Let's begin with the starting design, a helical minibinder of 78 residues, and its target, a kinesin light chain from a Pleosporomycetidae fungus, possibly just one domain of it.

Target: MHRQTLATREKVLGKEHPDTLTSVYCLAYLLADRHRYDESAALYKRACAGYRTVLGNDHPTTRACREHYTKMLASREQDPASLPPKIP

Starting design: MSELEKILAELFKLGPKMAMLVMEYLPDDDEPKDEAAELIFEILEIYEKGNFSPKDKKVFKKIKKKMEKIIEIAEAAQ

Every structure here was computed, and every effect came from comparing predicted interfaces, with nothing measured.

The binder laid two helices against the target. On the first, F12, P16, A19 and M23 followed a stretch from target D19 to D33. On the second, A37, I40, F41 and L44 covered target S23, V24, L27 and L30. Around them, binder K13, K33, D34 and E48 formed salt bridges with target D19, D33, R34 and R46, respectively.

## Step 1: Y47K

Where Y47K was made, the binder's predicted affinity climbed. The tyrosine, on the second helix, had rested against target G14 and T20, while the lysine only grazed T20, and binder E48 lost touch with target K15. Less contact hardly explains a gain, though a flexible, charged chain may suit this polar edge better than a ring. We carried Y47K forward.

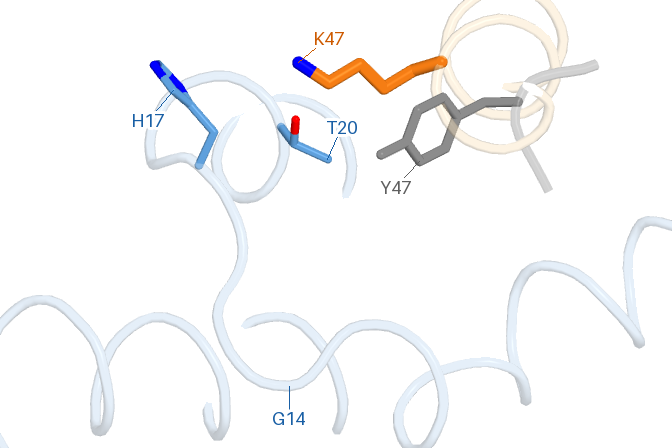
Y47K beside target G14, H17 and T20, with the old side chain in gray, the new one in orange and target residues in blue. Here and below, any dashes link polar atoms that lie close in one sampled model; only those that persist from model to model count as bonds in the text.

## Step 2: K33W

The K33W variant was expected to bind far less tightly than the best design so far. Tryptophan spread from the second helix over target Y29, L30, D33 and R34, but gave up the lysine's salt bridge to D33. Binder M20 and M23 also lost contacts. Burying charged groups under a ring probably cost more than the packing repaid, so K33 stayed.

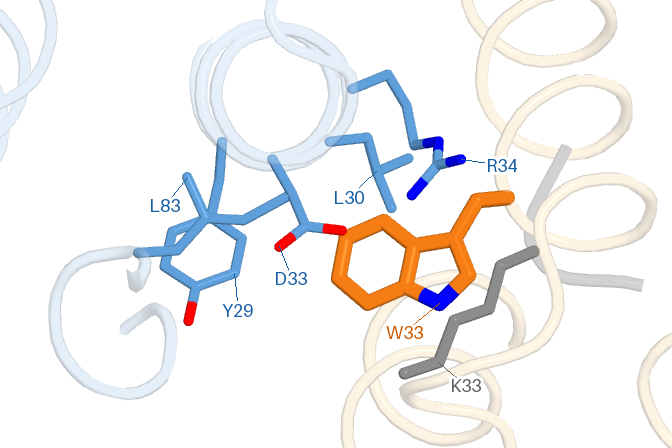
K33W with target Y29, L30, D33 and R34.

## Step 3: K47A

The model suggested that K47A left affinity lower than before. Alanine lost the lysine's light touch on target T20 and merely brushed target L13. So removing the tyrosine was probably not the whole story, and lysine's reach or charge may have mattered. We kept K47.

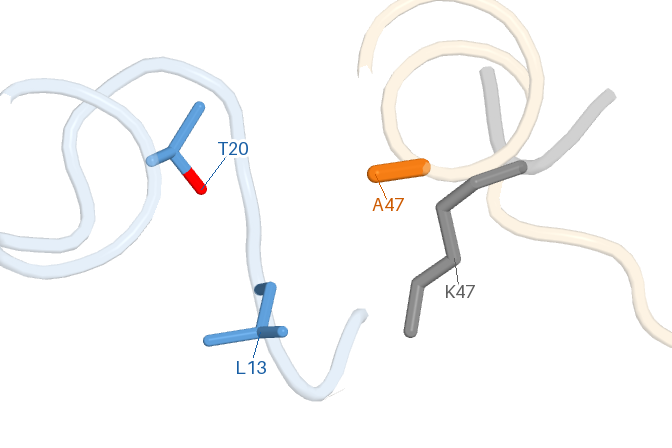
K47A near target L13 and T20.

## Step 4: A37M

With A37M, predicted affinity slipped. The alanine on the second helix had sat against target L30. Methionine reached target L31 and R34 as well, but binder A19 came away from L30. The longer chain may have crowded a snug spot, and we kept alanine.

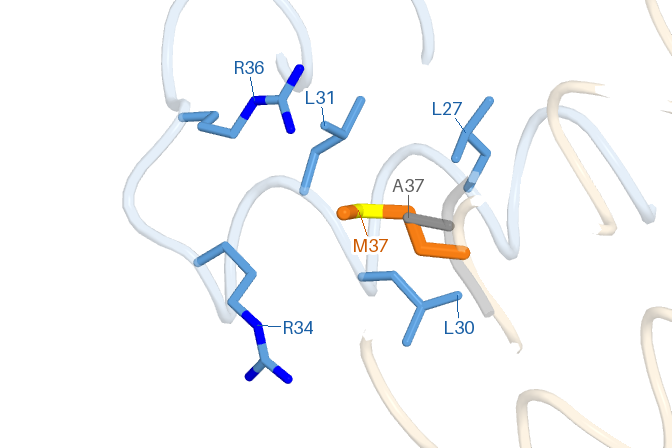
A37M among target L27, L30, L31, R34 and R36.

## Step 5: E45Y

The E45Y variant was predicted to bind much less tightly than the best design so far. The glutamate, on the second helix, had lightly touched target R3 and L6, whereas tyrosine found no lasting contact. Losing a negative charge near an arginine may have hurt, though such faint contacts hardly account for so large a drop. E45 stayed.

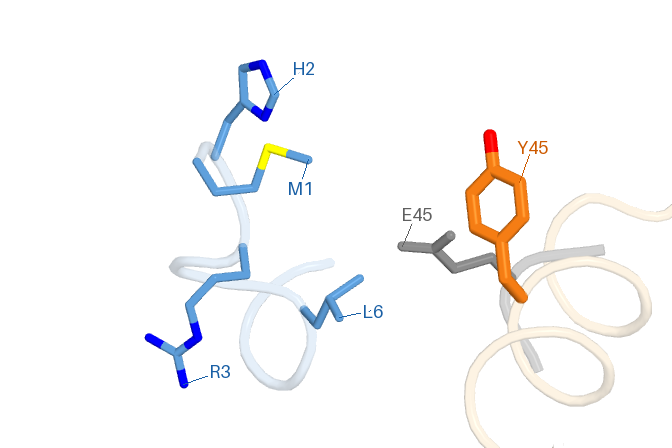
E45Y near target M1, H2, R3 and L6.

## Step 6: D30K

According to the model, D30K left affinity higher than before. At the start of the second helix, aspartate had only skimmed target R34. Lysine packed against it, despite their shared positive charge. Meanwhile binder K33 gained packing on target L30 and D33, and binder D28 no longer sat close to the like-charged target D33. Those shifts may have outweighed the repulsion. We carried D30K forward alongside Y47K.

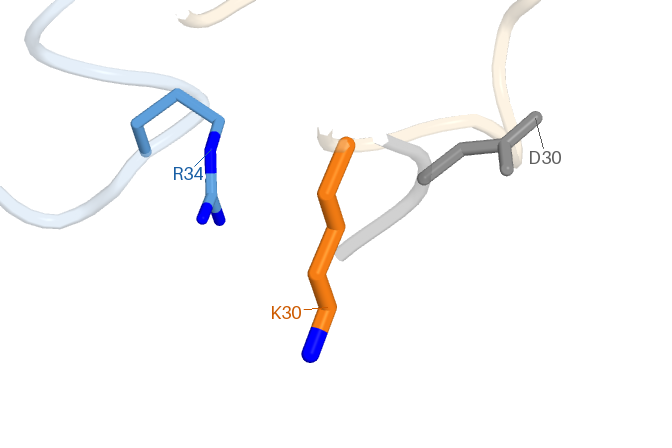
D30K beside target R34.

## Step 7: E72K

Where E72K was made, predicted affinity was essentially preserved. This position lay on the third helix, and neither side chain held any contact with the target, which probably explains why reversing the charge mattered so little. We did not keep the change.

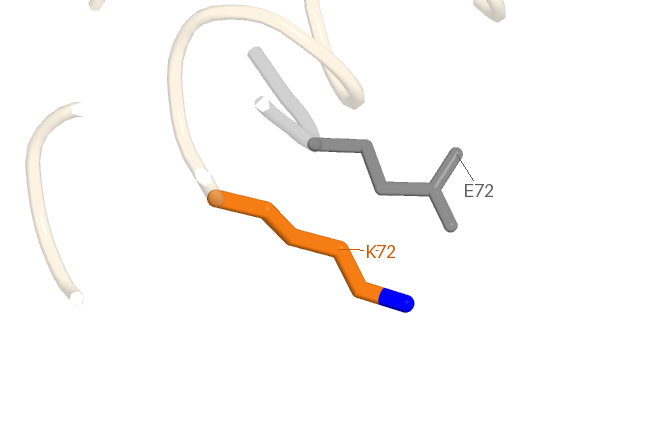
E72K, with no target residue close enough to be drawn.

## Step 8: M20R

The M20R variant was expected to bind less tightly than the best design so far. Methionine on the first helix had just reached target C26, and arginine made no stable contact. In this setting, a small hydrophobic touch seems to have been lost with nothing in return. The design kept M20.

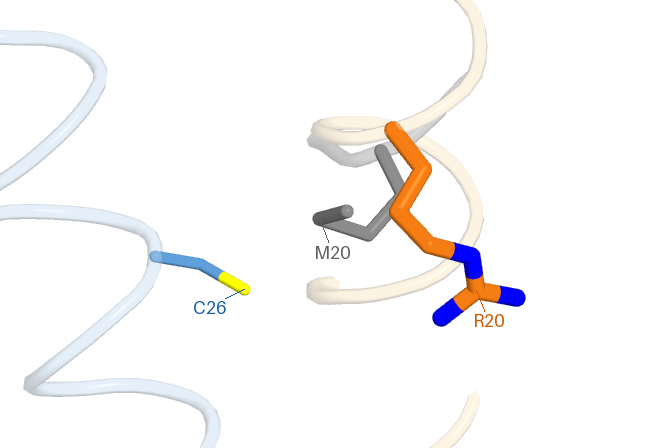
M20R near target C26.

## Step 9: F41L

The model suggested that F41L left affinity about where it was. Leucine preserved the second helix's packing on target L27 and also met target R3. Apparently a sizeable hydrophobic side chain sufficed, with or without a ring. F41 stayed.

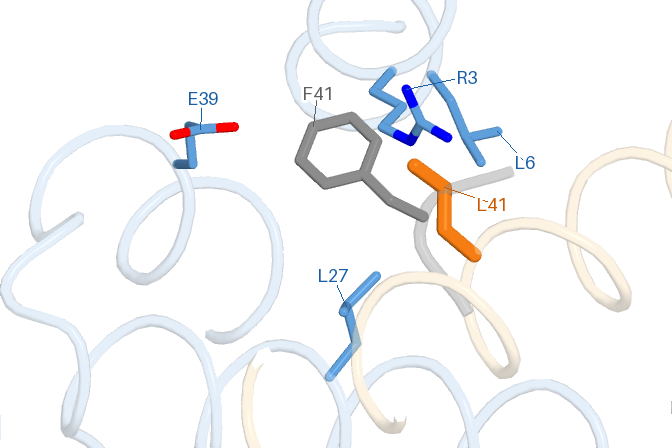
F41L with target R3, L6, L27 and E39.

## Step 10: A37S

With A37S, predicted affinity held about steady. Serine traded alanine's packing on target L30 for glancing contacts with L27, L30 and L31, and binder I40 lost its packing on target L27. Taken with the methionine result, this suggests that small size mattered more here than hydrophobicity. We stayed with alanine.

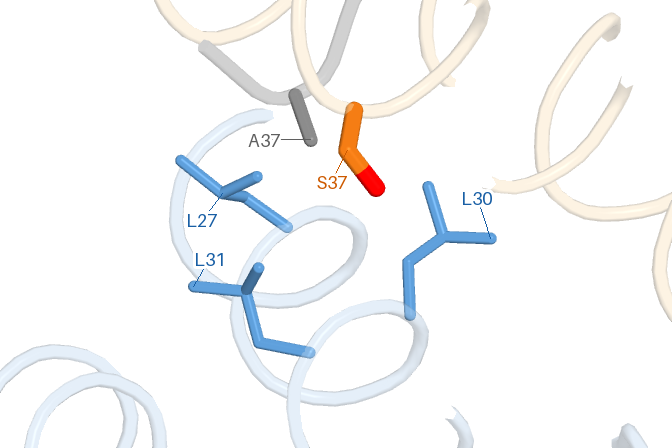
A37S with target L27, L30 and L31.

## Step 11: A36G

The A36G variant was predicted to bind far less tightly than the best design so far. The alanine had only brushed target L30, yet with glycine the model could not place the binder confidently, so we had no new contacts to read. Glycine tends to destabilize helices and may have loosened the second one. A36 stayed.

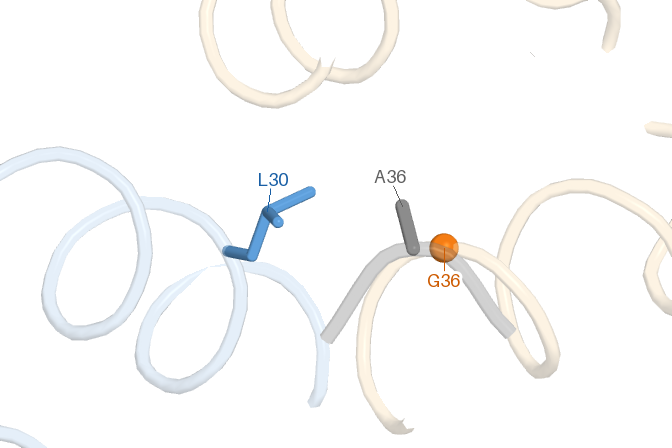
A36G near target L30, with the variant laid onto the earlier design's pose.

## Step 12: M23N

In the model, M23N left affinity lower than before. Methionine had stretched from the first helix across target Y29, L30 and D33. Asparagine hydrogen-bonded to Y29 and packed against it, but reached neither of the others. The hydrogen bond apparently could not replace that broad nonpolar cover, so we kept M23.

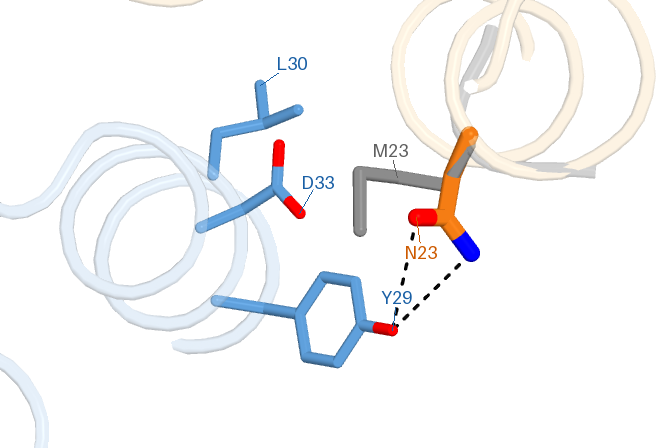
M23N with target Y29, L30 and D33.

## Step 13: F12W

Where F12W was made, predicted affinity fell. Phenylalanine on the first helix had nestled against target D19, T20 and S23. Tryptophan lost T20, and neighboring binder K13 lost its packing and salt bridge with target D19. The larger ring may have shifted the fit, and new contacts from the second helix to target R3 and L6 did not compensate. F12 stayed.

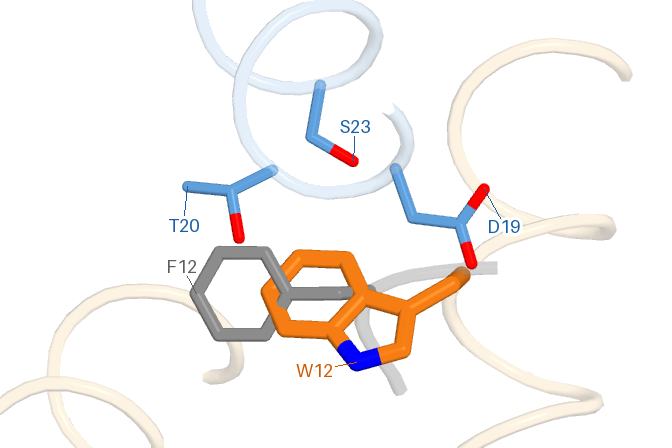
F12W against target D19, T20 and S23.

## Step 14: I43N

The I43N variant was expected to bind much less tightly than the best design so far. Both side chains barely met target S23, so direct contact explains little. Isoleucine may have supported the second helix within the binder's own fold, a job asparagine does poorly. Binder K13 again lost its hold on target D19. We kept I43.

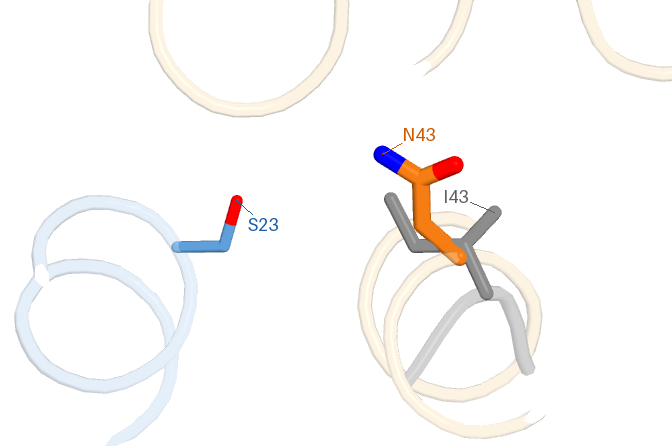
I43N near target S23.

## Step 15: A9L, P16A and M20R

The model suggested that A9L, P16A and M20R together left affinity higher than before. All lay on the first helix. L9 reached target H17, where alanine had made no regular contact. A16 kept proline's packing on target T22, gave up C26 and gained a backbone hydrogen bond to S23. R20 grazed target T22 and C26.

Farther away, binder E38 formed a salt bridge with target R3 and F41 packed on target R3 and L43, while K13 lost its salt bridge to target D19. The binder may have settled differently. We cannot credit any single change, and M20R alone had lowered predicted affinity. All three were carried forward.

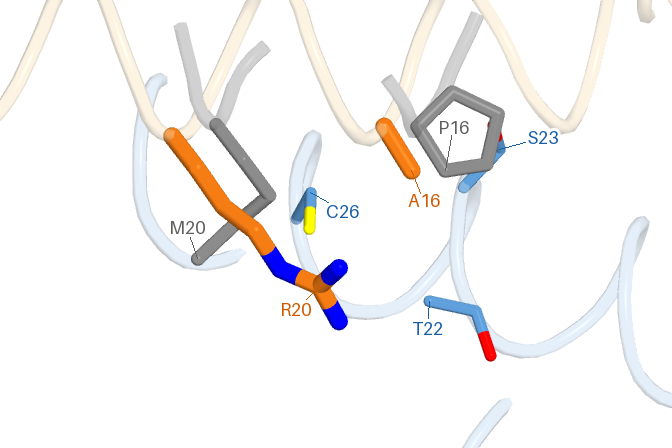
P16A and M20R with target T22, S23 and C26.

## Step 16: K13R

With K13R, predicted affinity stayed much the same. Arginine kept the lysine's packing from the first helix onto target D19 and added a salt bridge, with no clear benefit. Either positive side chain seemed to serve, and we kept lysine.

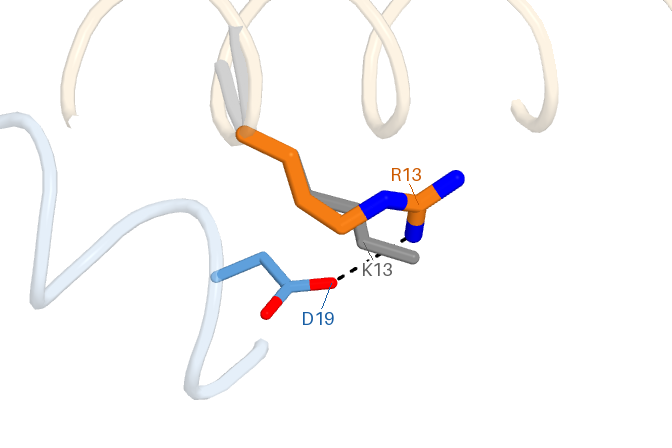
K13R beside target D19.

## Step 17: K13M

The K13M variant was predicted to bind far less tightly than the best design so far. Methionine still packed on target D19, but binder A16 and I40 lost their contacts with target S23, and binder E45 came off target L6. Since arginine was tolerated, positive charge near D19 may have helped position the binder even without a steady salt bridge. K13 stayed.

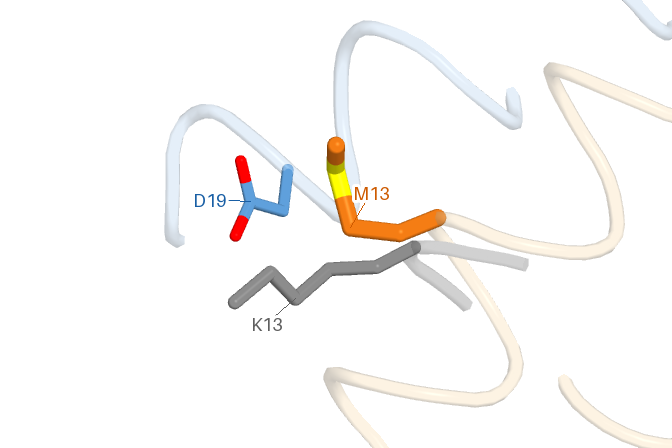
K13M beside target D19.

## What this target wants

The best design overall came from step 15 and carried A9L, P16A, M20R, D30K and Y47K. Its predicted binding was far better than the starting design's, with a confidently modelled interface.

Final design: MSELEKILLELFKLGAKMARLVMEYLPDDKEPKDEAAELIFEILEIKEKGNFSPKDKKVFKKIKKKMEKIIEIAEAAQ

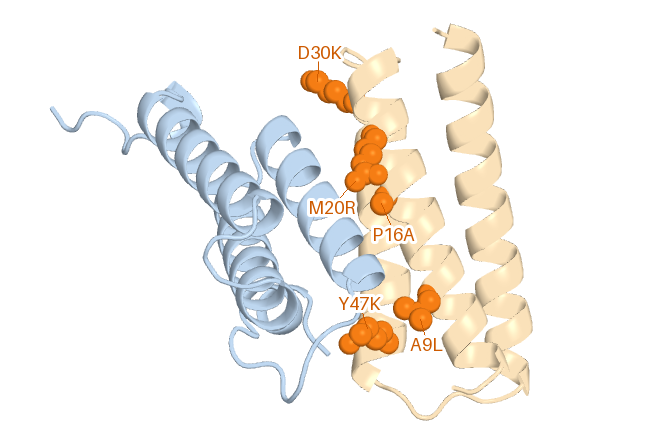
The final complex, with the target in pale blue, the binder in pale orange and side chains that differ from the start as orange spheres.

So what should we take away? The predictions favored a largely hydrophobic center: binder F12 on target T20 and S23, M23 across target Y29 and L30, and I40, F41 and L44 over target S23, V24 and L27. Leucine served about as well at binder position 41, while 37 preferred a small side chain. L9 and A16 were favored as part of a group with R20.

Around that center, they favored positive side chains at binder 13 and 33, facing target D19 and D33, and lysine at 30 and 47. K47 ended up paired with target E16. On the acidic side, binder D34 met target R34, E38 and E45 met target R3, and E48 met target R9 and R46, though among these only E45 was tested.

The predictions argued against tryptophan at binder 12 or 33, tyrosine at 45, methionine at 13 or 37, and asparagine at 23. They also warned against glycine at 36 and asparagine at 43, positions that scarcely touched the target but may have kept the binding helix in shape.